Reading a minibinder interface through its mutants

The target is a two-component system response regulator from Verrucomicrobiae.

Target sequence: MARILLVEDDEDNINLLSRLLEHHGHELVIATNAAEAVQNATEVLPELILMDLELPPEEDASPDPNAGLDATRKLKSIEATSAIPVIALTAHTMAQHQEKISAAGCDALQEKPIFPFENLLKKIDQFTGKNAD

Starting binder sequence: SLPKQFDKVYKKLMKKMKKKHHKQMRKIAKALRKIMKKAKNGIEVTKKDIEALMKEKFKLVKILSKKDFDNYIISIIEMLNIVAEYIEEMNQ

This is the structural model for those sequences.
């Protein structure tokens, strides 16, 4: 069991992912924009962050493909949150995207759509100290 | 065989699933069987195929109560895992 910050702006994705992760024993904290992600991570100090990369930078803003990476860079610059693993959630996995993801400080990448869901669970276990059998 | 395992899990799920959810579950199963058929016939299973499946899955999850979700989710995950394994087997 881990406390996970899920950063996602799509209501359907939030509903599905939170229910699946909770069913597998994880506790979820939600953020729906990049500013909220930074705020919630510093307040809660989750054990892991799932960061959708395309997000509104702040409440009521339009989604921005750089907002999740900007939030990750900020979290990695803050001493209290810099060690928290960040798994990027992204539909775009070409080499140039992976370079940006790594450069921002993301610890791993999960391609969307997430299929099978066990692929994400294994990554979570890897970073929260639970080994996959 | 994996298709037989899929049918067994699906049949068990439908027995316990409330009838009001059967139509949406049948759409999910149809999408999963289509993916298995493409894999069997050597036709590439594309990202769009997976996205179409996920759209139907989202529709079901959206209407399920917490209790119903908890009752059905293990079987649904098992069905998806069987299909993912089948795709890998057929690509070898």
């Amino acid at each position: 069991m881990a406390r996970i910050l899920l950063v996602e702006d799509d209501e359907d994705n939030i509903n599905l992912l939170s229910r699946l992760l909770e069913h597998h024993g994880h506790e979820l904290v939600i953020a729906t924009n990049a500013a909220e992600a930074v705020q919630n991570a510093t307040e809660v100090l989750p054990e892991l962050i799932l960061m959708d990369l395309e997000l509104p930078p702040e409440e009521d803003a339009s989604p921005d493909p750089n907002a999740g990476l900007d939030a990750t860079r900020k979290l990695k610059s803050i001493e209290a949150t810099s060690a928290i693993p960040v798994i990027a959630l992204t539909a775009h996995t070409m080499a140039q995207h992976q370079e940006k993801i790594s450069a921002a400080g993301c610890d791993a990448l999960q391609e969307k759509p997430i299929f099978p869901f066990e692929n994400l669970l294994k990554k979570i276990d890897q970073f929260t100290g639970k080994n996959a059998d | 065989s994996l298709p037989k395992q899929f049918d067994k899990v699906y049949k068990k799920l439908m027995k316990k699933m409330k009838k009001k959810h059967h139509k949406q579950m049948r759409k999910i199963a149809k999408a999963l069987r289509k993916i298995m058929k493409k894999a069997k016939n050597g036709i590439e299973v594309t990202k769009k195929d997976i996205e179409a499946l996920m759209k139907e899955k989202f529709k079901l999850v959206k209407i399920l109560s917490k209790k119903d979700f908890d009752n059905y989710i293990i079987s649904i995950i098992e069905m998806l895992n069987i299909v993912a394994e089948y795709i890998e087997e057929m690509n070898q």

Every structure and outcome described here is computed, and none comes from a binding measurement.

What does L80Q do, putting a polar amide in place of a leucine on the binder's helix 4?

Result: The modelled interaction gets much stronger, and this mutant becomes the reference, the design on which further replacements are made and judged. Gln80 lies against the target's Phe115, as leucine did. Elsewhere, binder Asp70 gains a hydrogen bond to target His23, and binder Lys47 and Phe58 settle against target Glu111 and Asn13, while binder Met54 leaves Phe115. The benefit may therefore come from a shift in the overall fit.

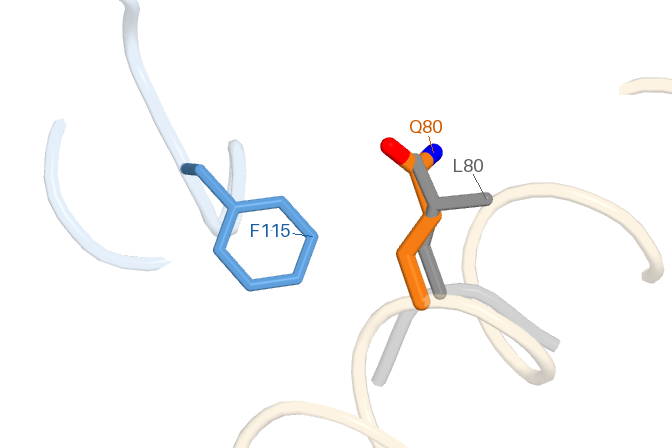
L80Q beside target Phe115, with the old side chain in gray, the new one in orange and the target in blue. Dashes in these pictures mark polar contacts in a single prediction; the description keeps to bonds found in a majority of the models.

How does the binder fare with D70G, which removes a side chain from helix 4?

Result: Predicted affinity decreases, so Asp70 stays. The aspartate rests on target His23 and hydrogen-bonds to it, whereas glycine hardly reaches it. Losing that bond probably matters, and glycine may also loosen the helix.

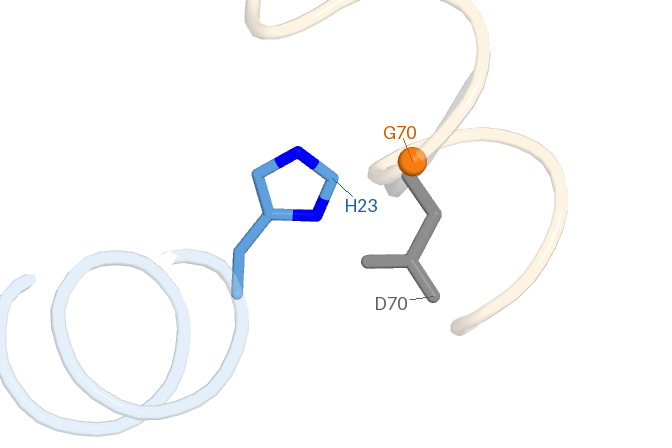
D70G shown with target His23.

What happens when V61Y/S65W places aromatic rings on helix 3 and the following loop?

Result: The pair is predicted to diminish binding sharply and is dropped. Binder Val61 touches target Asn15, Leu16 and Arg19; tyrosine keeps only the Leu16 contact and the backbone hydrogen bond to Arg19. Trp65 loses the backbone bond that binder Ser65 makes to the same arginine. The rings may be too bulky here, though neither is tested alone.

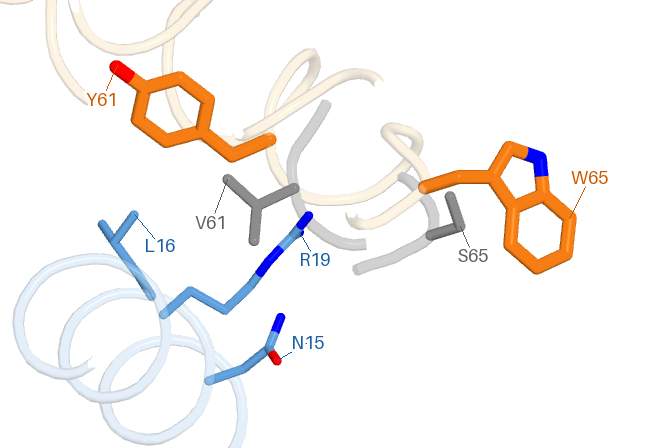
V61Y/S65W with target Asn15, Leu16 and Arg19.

How does Q80F, an aromatic ring next to target Phe115, compare with the reference?

Result: It is inferior by the score, and Gln80 is kept. Phenylalanine still meets Phe115, but binder Val83 loses its contact with that ring and binder Phe58 parts from target Asn13. A larger, less polar side chain seems to disturb the surrounding fit.

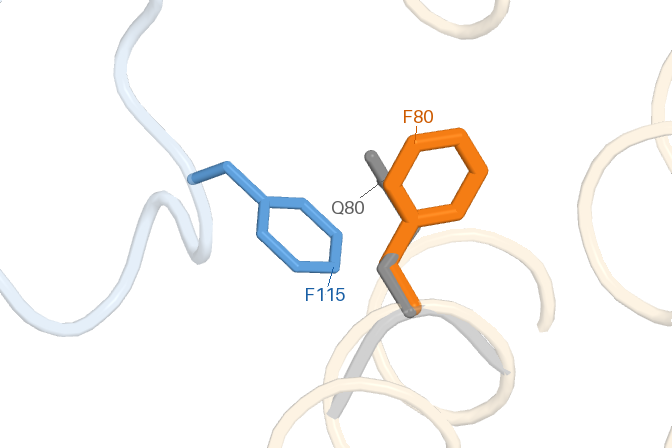
Q80F next to target Phe115.

What about L32M/Q80M, with flexible methionines on helices 2 and 4?

Result: The modelled interaction gets weaker, and the reference stands. Binder Met80 stays on target Phe115, while Met32 loses leucine's faint touch there and binder Leu53 also comes away. The two replacements cannot be separated, but the outcome fits a preference for glutamine over hydrophobic residues at position 80.

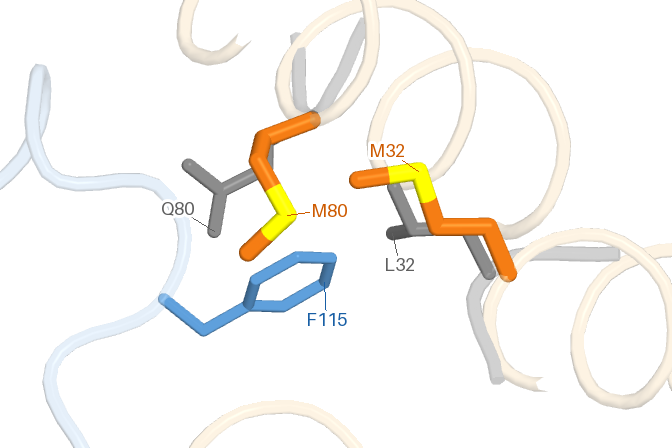
L32M/Q80M shown with target Phe115.

What follows from D70Y/I74N, which changes two helix 4 residues facing target His23?

Result: Predicted affinity is about the same, and the pair is not adopted. Binder Tyr70 leans on His23 without aspartate's hydrogen bond, while Asn74 makes one where isoleucine only grazed the ring. One bond may be standing in for the other.

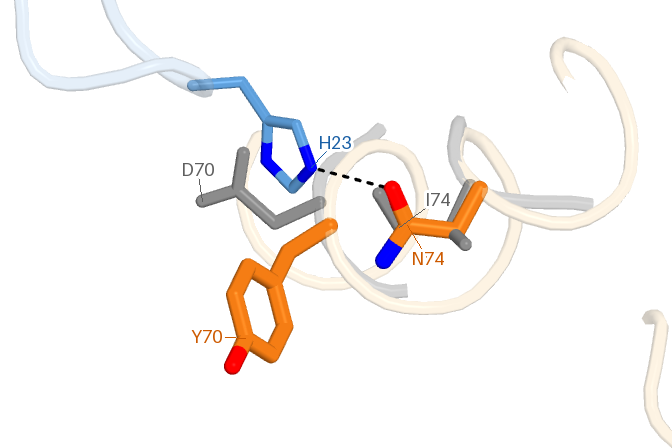
D70Y/I74N around target His23.

What is the effect of N81G, which removes an amide from helix 4?

Result: This replacement is predicted to diminish binding, so Asn81 remains. Both residues only brush target Pro116 and Glu118, so local contacts do not explain the drop. Binder Lys47 loses its packing against target Glu111, and glycine's low helix propensity could play a part.

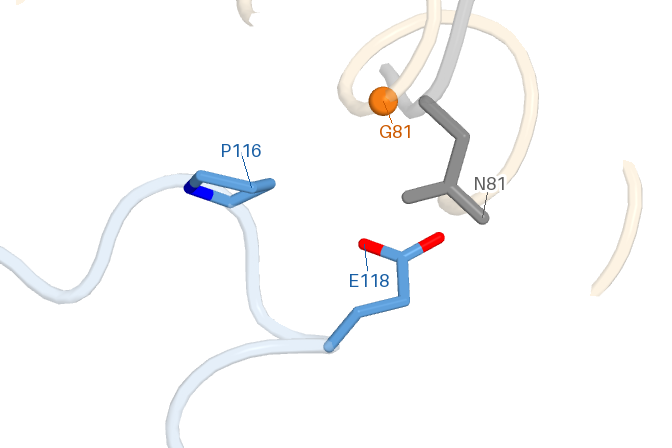
N81G near target Pro116 and Glu118.

Where does K62G/F69L, shrinking one side chain each on helices 3 and 4, leave the binder?

Result: Predicted affinity decreases steeply, and neither change is kept. Glycine gives up the salt bridge from binder Lys62 to target Asp12. Binder Phe69 spans target Arg19 and Leu20, but leucine reaches only Arg19. Either the lost charge pair or the reduced hydrophobic cover could be responsible, as could a glycine within a helix.

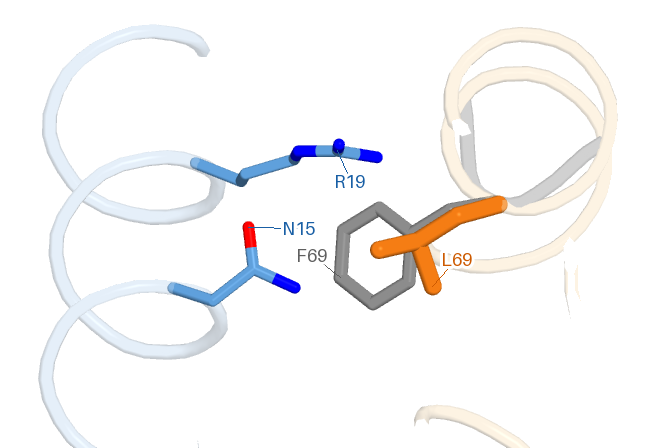
F69L with target Asn15 and Arg19, the old binder superimposed on the new pose.

How does I50L/M54Q play out on helix 3, opposite the target loop carrying Pro113?

Result: The mutant is superior by the score and becomes the reference. Binder Leu50 keeps isoleucine's contacts with target Pro113 and Phe115, and Gln54 rests on Pro113, which methionine only skimmed. Binder Lys57 and Gln80 now both reach target Phe117. Engaging that ring may explain the gain, although neither replacement can be credited alone.

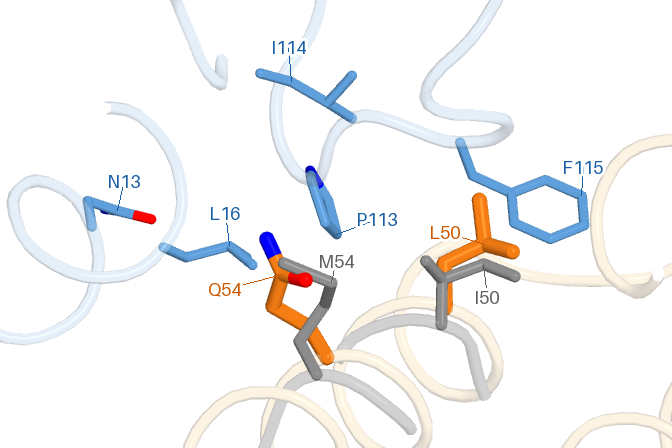
I50L/M54Q with target Asn13, Leu16, Pro113, Ile114 and Phe115.

What does K57V do, exchanging a long, charged side chain on helix 3 for a short hydrophobic one?

Result: It is predicted to boost binding and is carried into the reference. Valine contacts target Phe117, as lysine did, and binder Gln80 gains a hydrogen bond to the Phe117 backbone. A compact nonpolar group plausibly suits the ring better than a charged one. The new bond also uses an ability of glutamine that hydrophobic side chains lack.

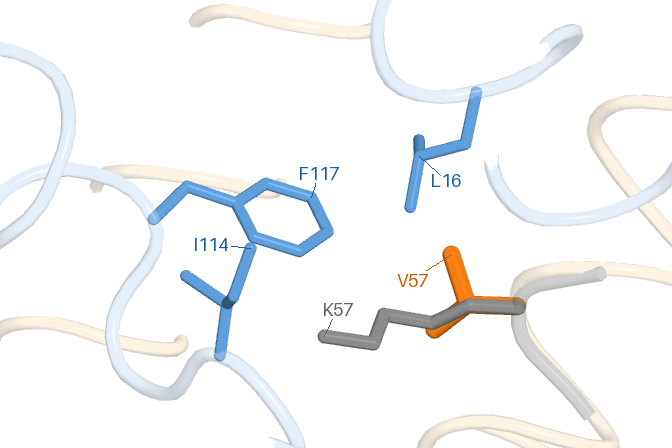
K57V among target Leu16, Ile114 and Phe117.

Does anything change with L50F/E51M, which adds a ring and removes a charge on helix 3?

Result: The modelled interaction is essentially unchanged, and the reference stays. Binder Phe50 still covers target Pro113 and Phe115, and Met51 meets Pro113 as glutamate did, while binder Ala84 loses touch with Phe115. This patch appears to tolerate extra hydrophobic bulk without rewarding it.

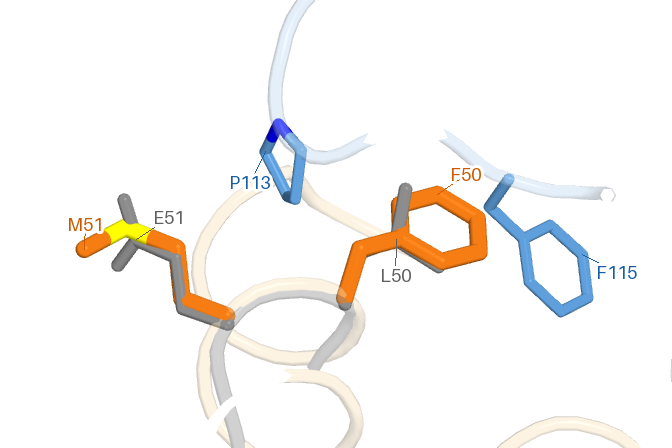
L50F/E51M beside target Pro113 and Phe115.

What comes of L53I/L64E, an isomer swap on helix 3 together with a new charge in the loop?

Result: The modelled interaction gets far weaker, so both leucines stay. Binder Ile53 still touches target Phe115, but Glu64 loses the backbone hydrogen bond from Leu64 to target Arg19. Although binder Ile63 picks up such a bond, Phe69 and Ile73 on helix 4 both lose target Leu20. This suggests a rearranged loop, without ruling out a cost from Ile53.

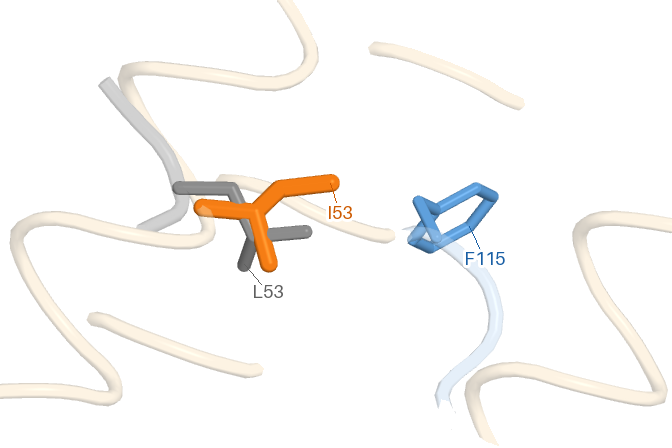
L53I next to target Phe115.

How does the binder respond to V83A, a smaller residue on helix 4?

Result: Predicted affinity holds about level, and Val83 is retained. Alanine makes only a glancing contact with target Phe115, but binder Ile35 and Ile87 now meet the ring and may compensate.

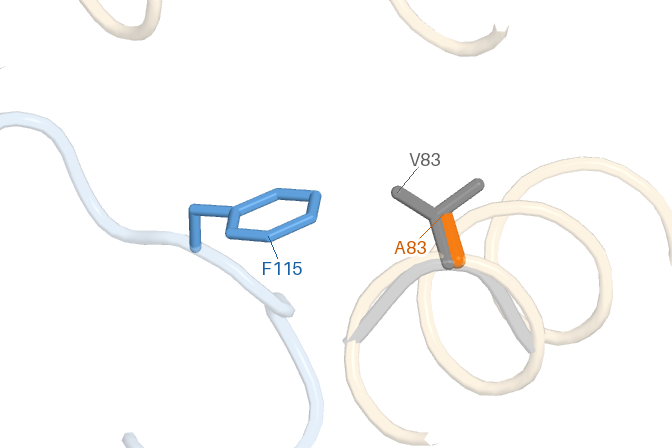
V83A shown with target Phe115.

What difference does I73L make by moving a side-chain branch on helix 4?

Result: The two designs are comparable by the score, and Ile73 remains. Leucine contacts the same target residues, Leu20, His23 and Phe117, though binder Ile74 slips off His23. Either hydrophobic shape seems to fit.

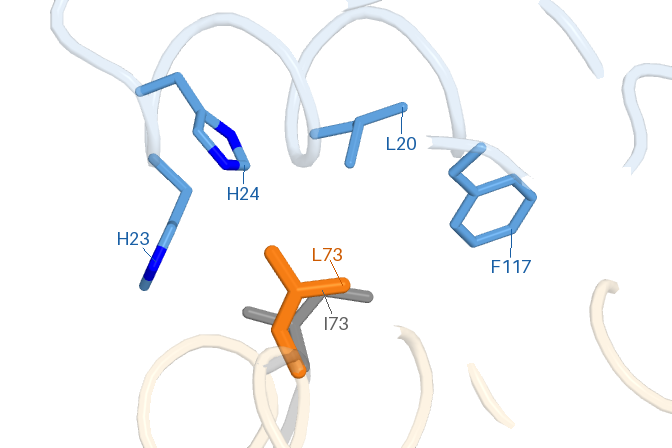
I73L with target Leu20, His23, His24 and Phe117.

What happens when F58H/I77E makes two hydrophobic sites on helices 3 and 4 polar?

Result: Predicted binding hardly moves, and the pair is not taken up. Binder His58 keeps target Asp12 and Leu16 and hydrogen-bonds to Asn13. Binder Glu77 keeps target Phe117 and adds a hydrogen bond to His24. The new bonds may just repay the cost of taking polar groups out of water.

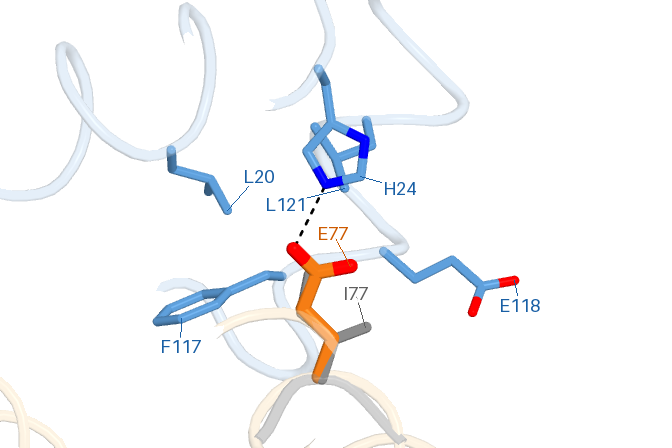
I77E with target Leu20, His24, Phe117, Glu118 and Leu121.

And what of Q54M, which returns methionine to this helix 3 position?

Result: Predicted affinity stays much the same, so Gln54 is kept. Methionine lies against target Phe117, whereas glutamine lies against Pro113. This hints that Leu50 mattered more in I50L/M54Q, although binder position 57 has changed since then.

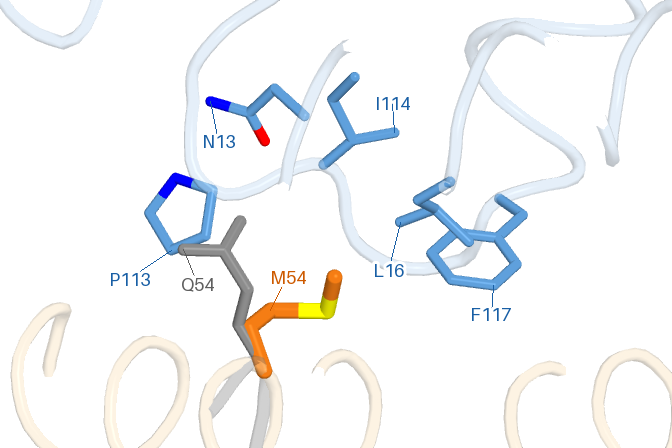
Q54M with target Asn13, Leu16, Pro113, Ile114 and Phe117.

The best design overall carries I50L/M54Q/K57V/L80Q. It is far superior to the start by the score, and its interface is predicted with confidence.

Final binder sequence: SLPKQFDKVYKKLMKKMKKKHHKQMRKIAKALRKIMKKAKNGIEVTKKDLEALQKEVFKLVKILSKKDFDNYIISIIEMQNIVAEYIEEMNQ

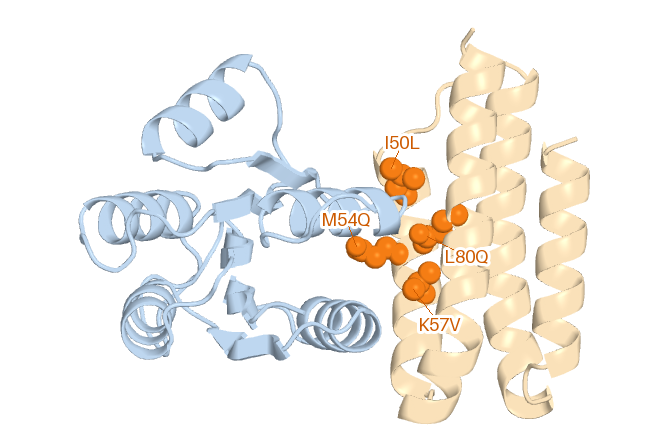
The whole final complex, with the target in pale blue, the binder in pale orange and side chains that differ from the start as orange spheres.

The predictions favor a binder that covers the target's Pro113, Phe115 and Phe117 with mostly nonpolar side chains, here Leu50, Leu53, Val57, Ile77, Val83 and Ala84. Valine is preferred to lysine at binder position 57. Position 80 is a notable exception: glutamine, which can both pack and hydrogen-bond to the target backbone, does better than leucine or phenylalanine.

Along the target helix bearing Leu16, Arg19, Leu20 and His23, the predictions favor keeping binder Val61, the Leu64 and Ser65 loop whose backbone holds Arg19, an aromatic Phe69, an aliphatic residue at 73 and a hydrogen-bond partner for His23. They disfavor glycine at binder positions 70 and 81. The largest predicted losses come from V61Y/S65W, K62G/F69L and L53I/L64E, all paired changes, which together argue against disturbing the binder's loop and its flanks around target Arg19 and Leu20.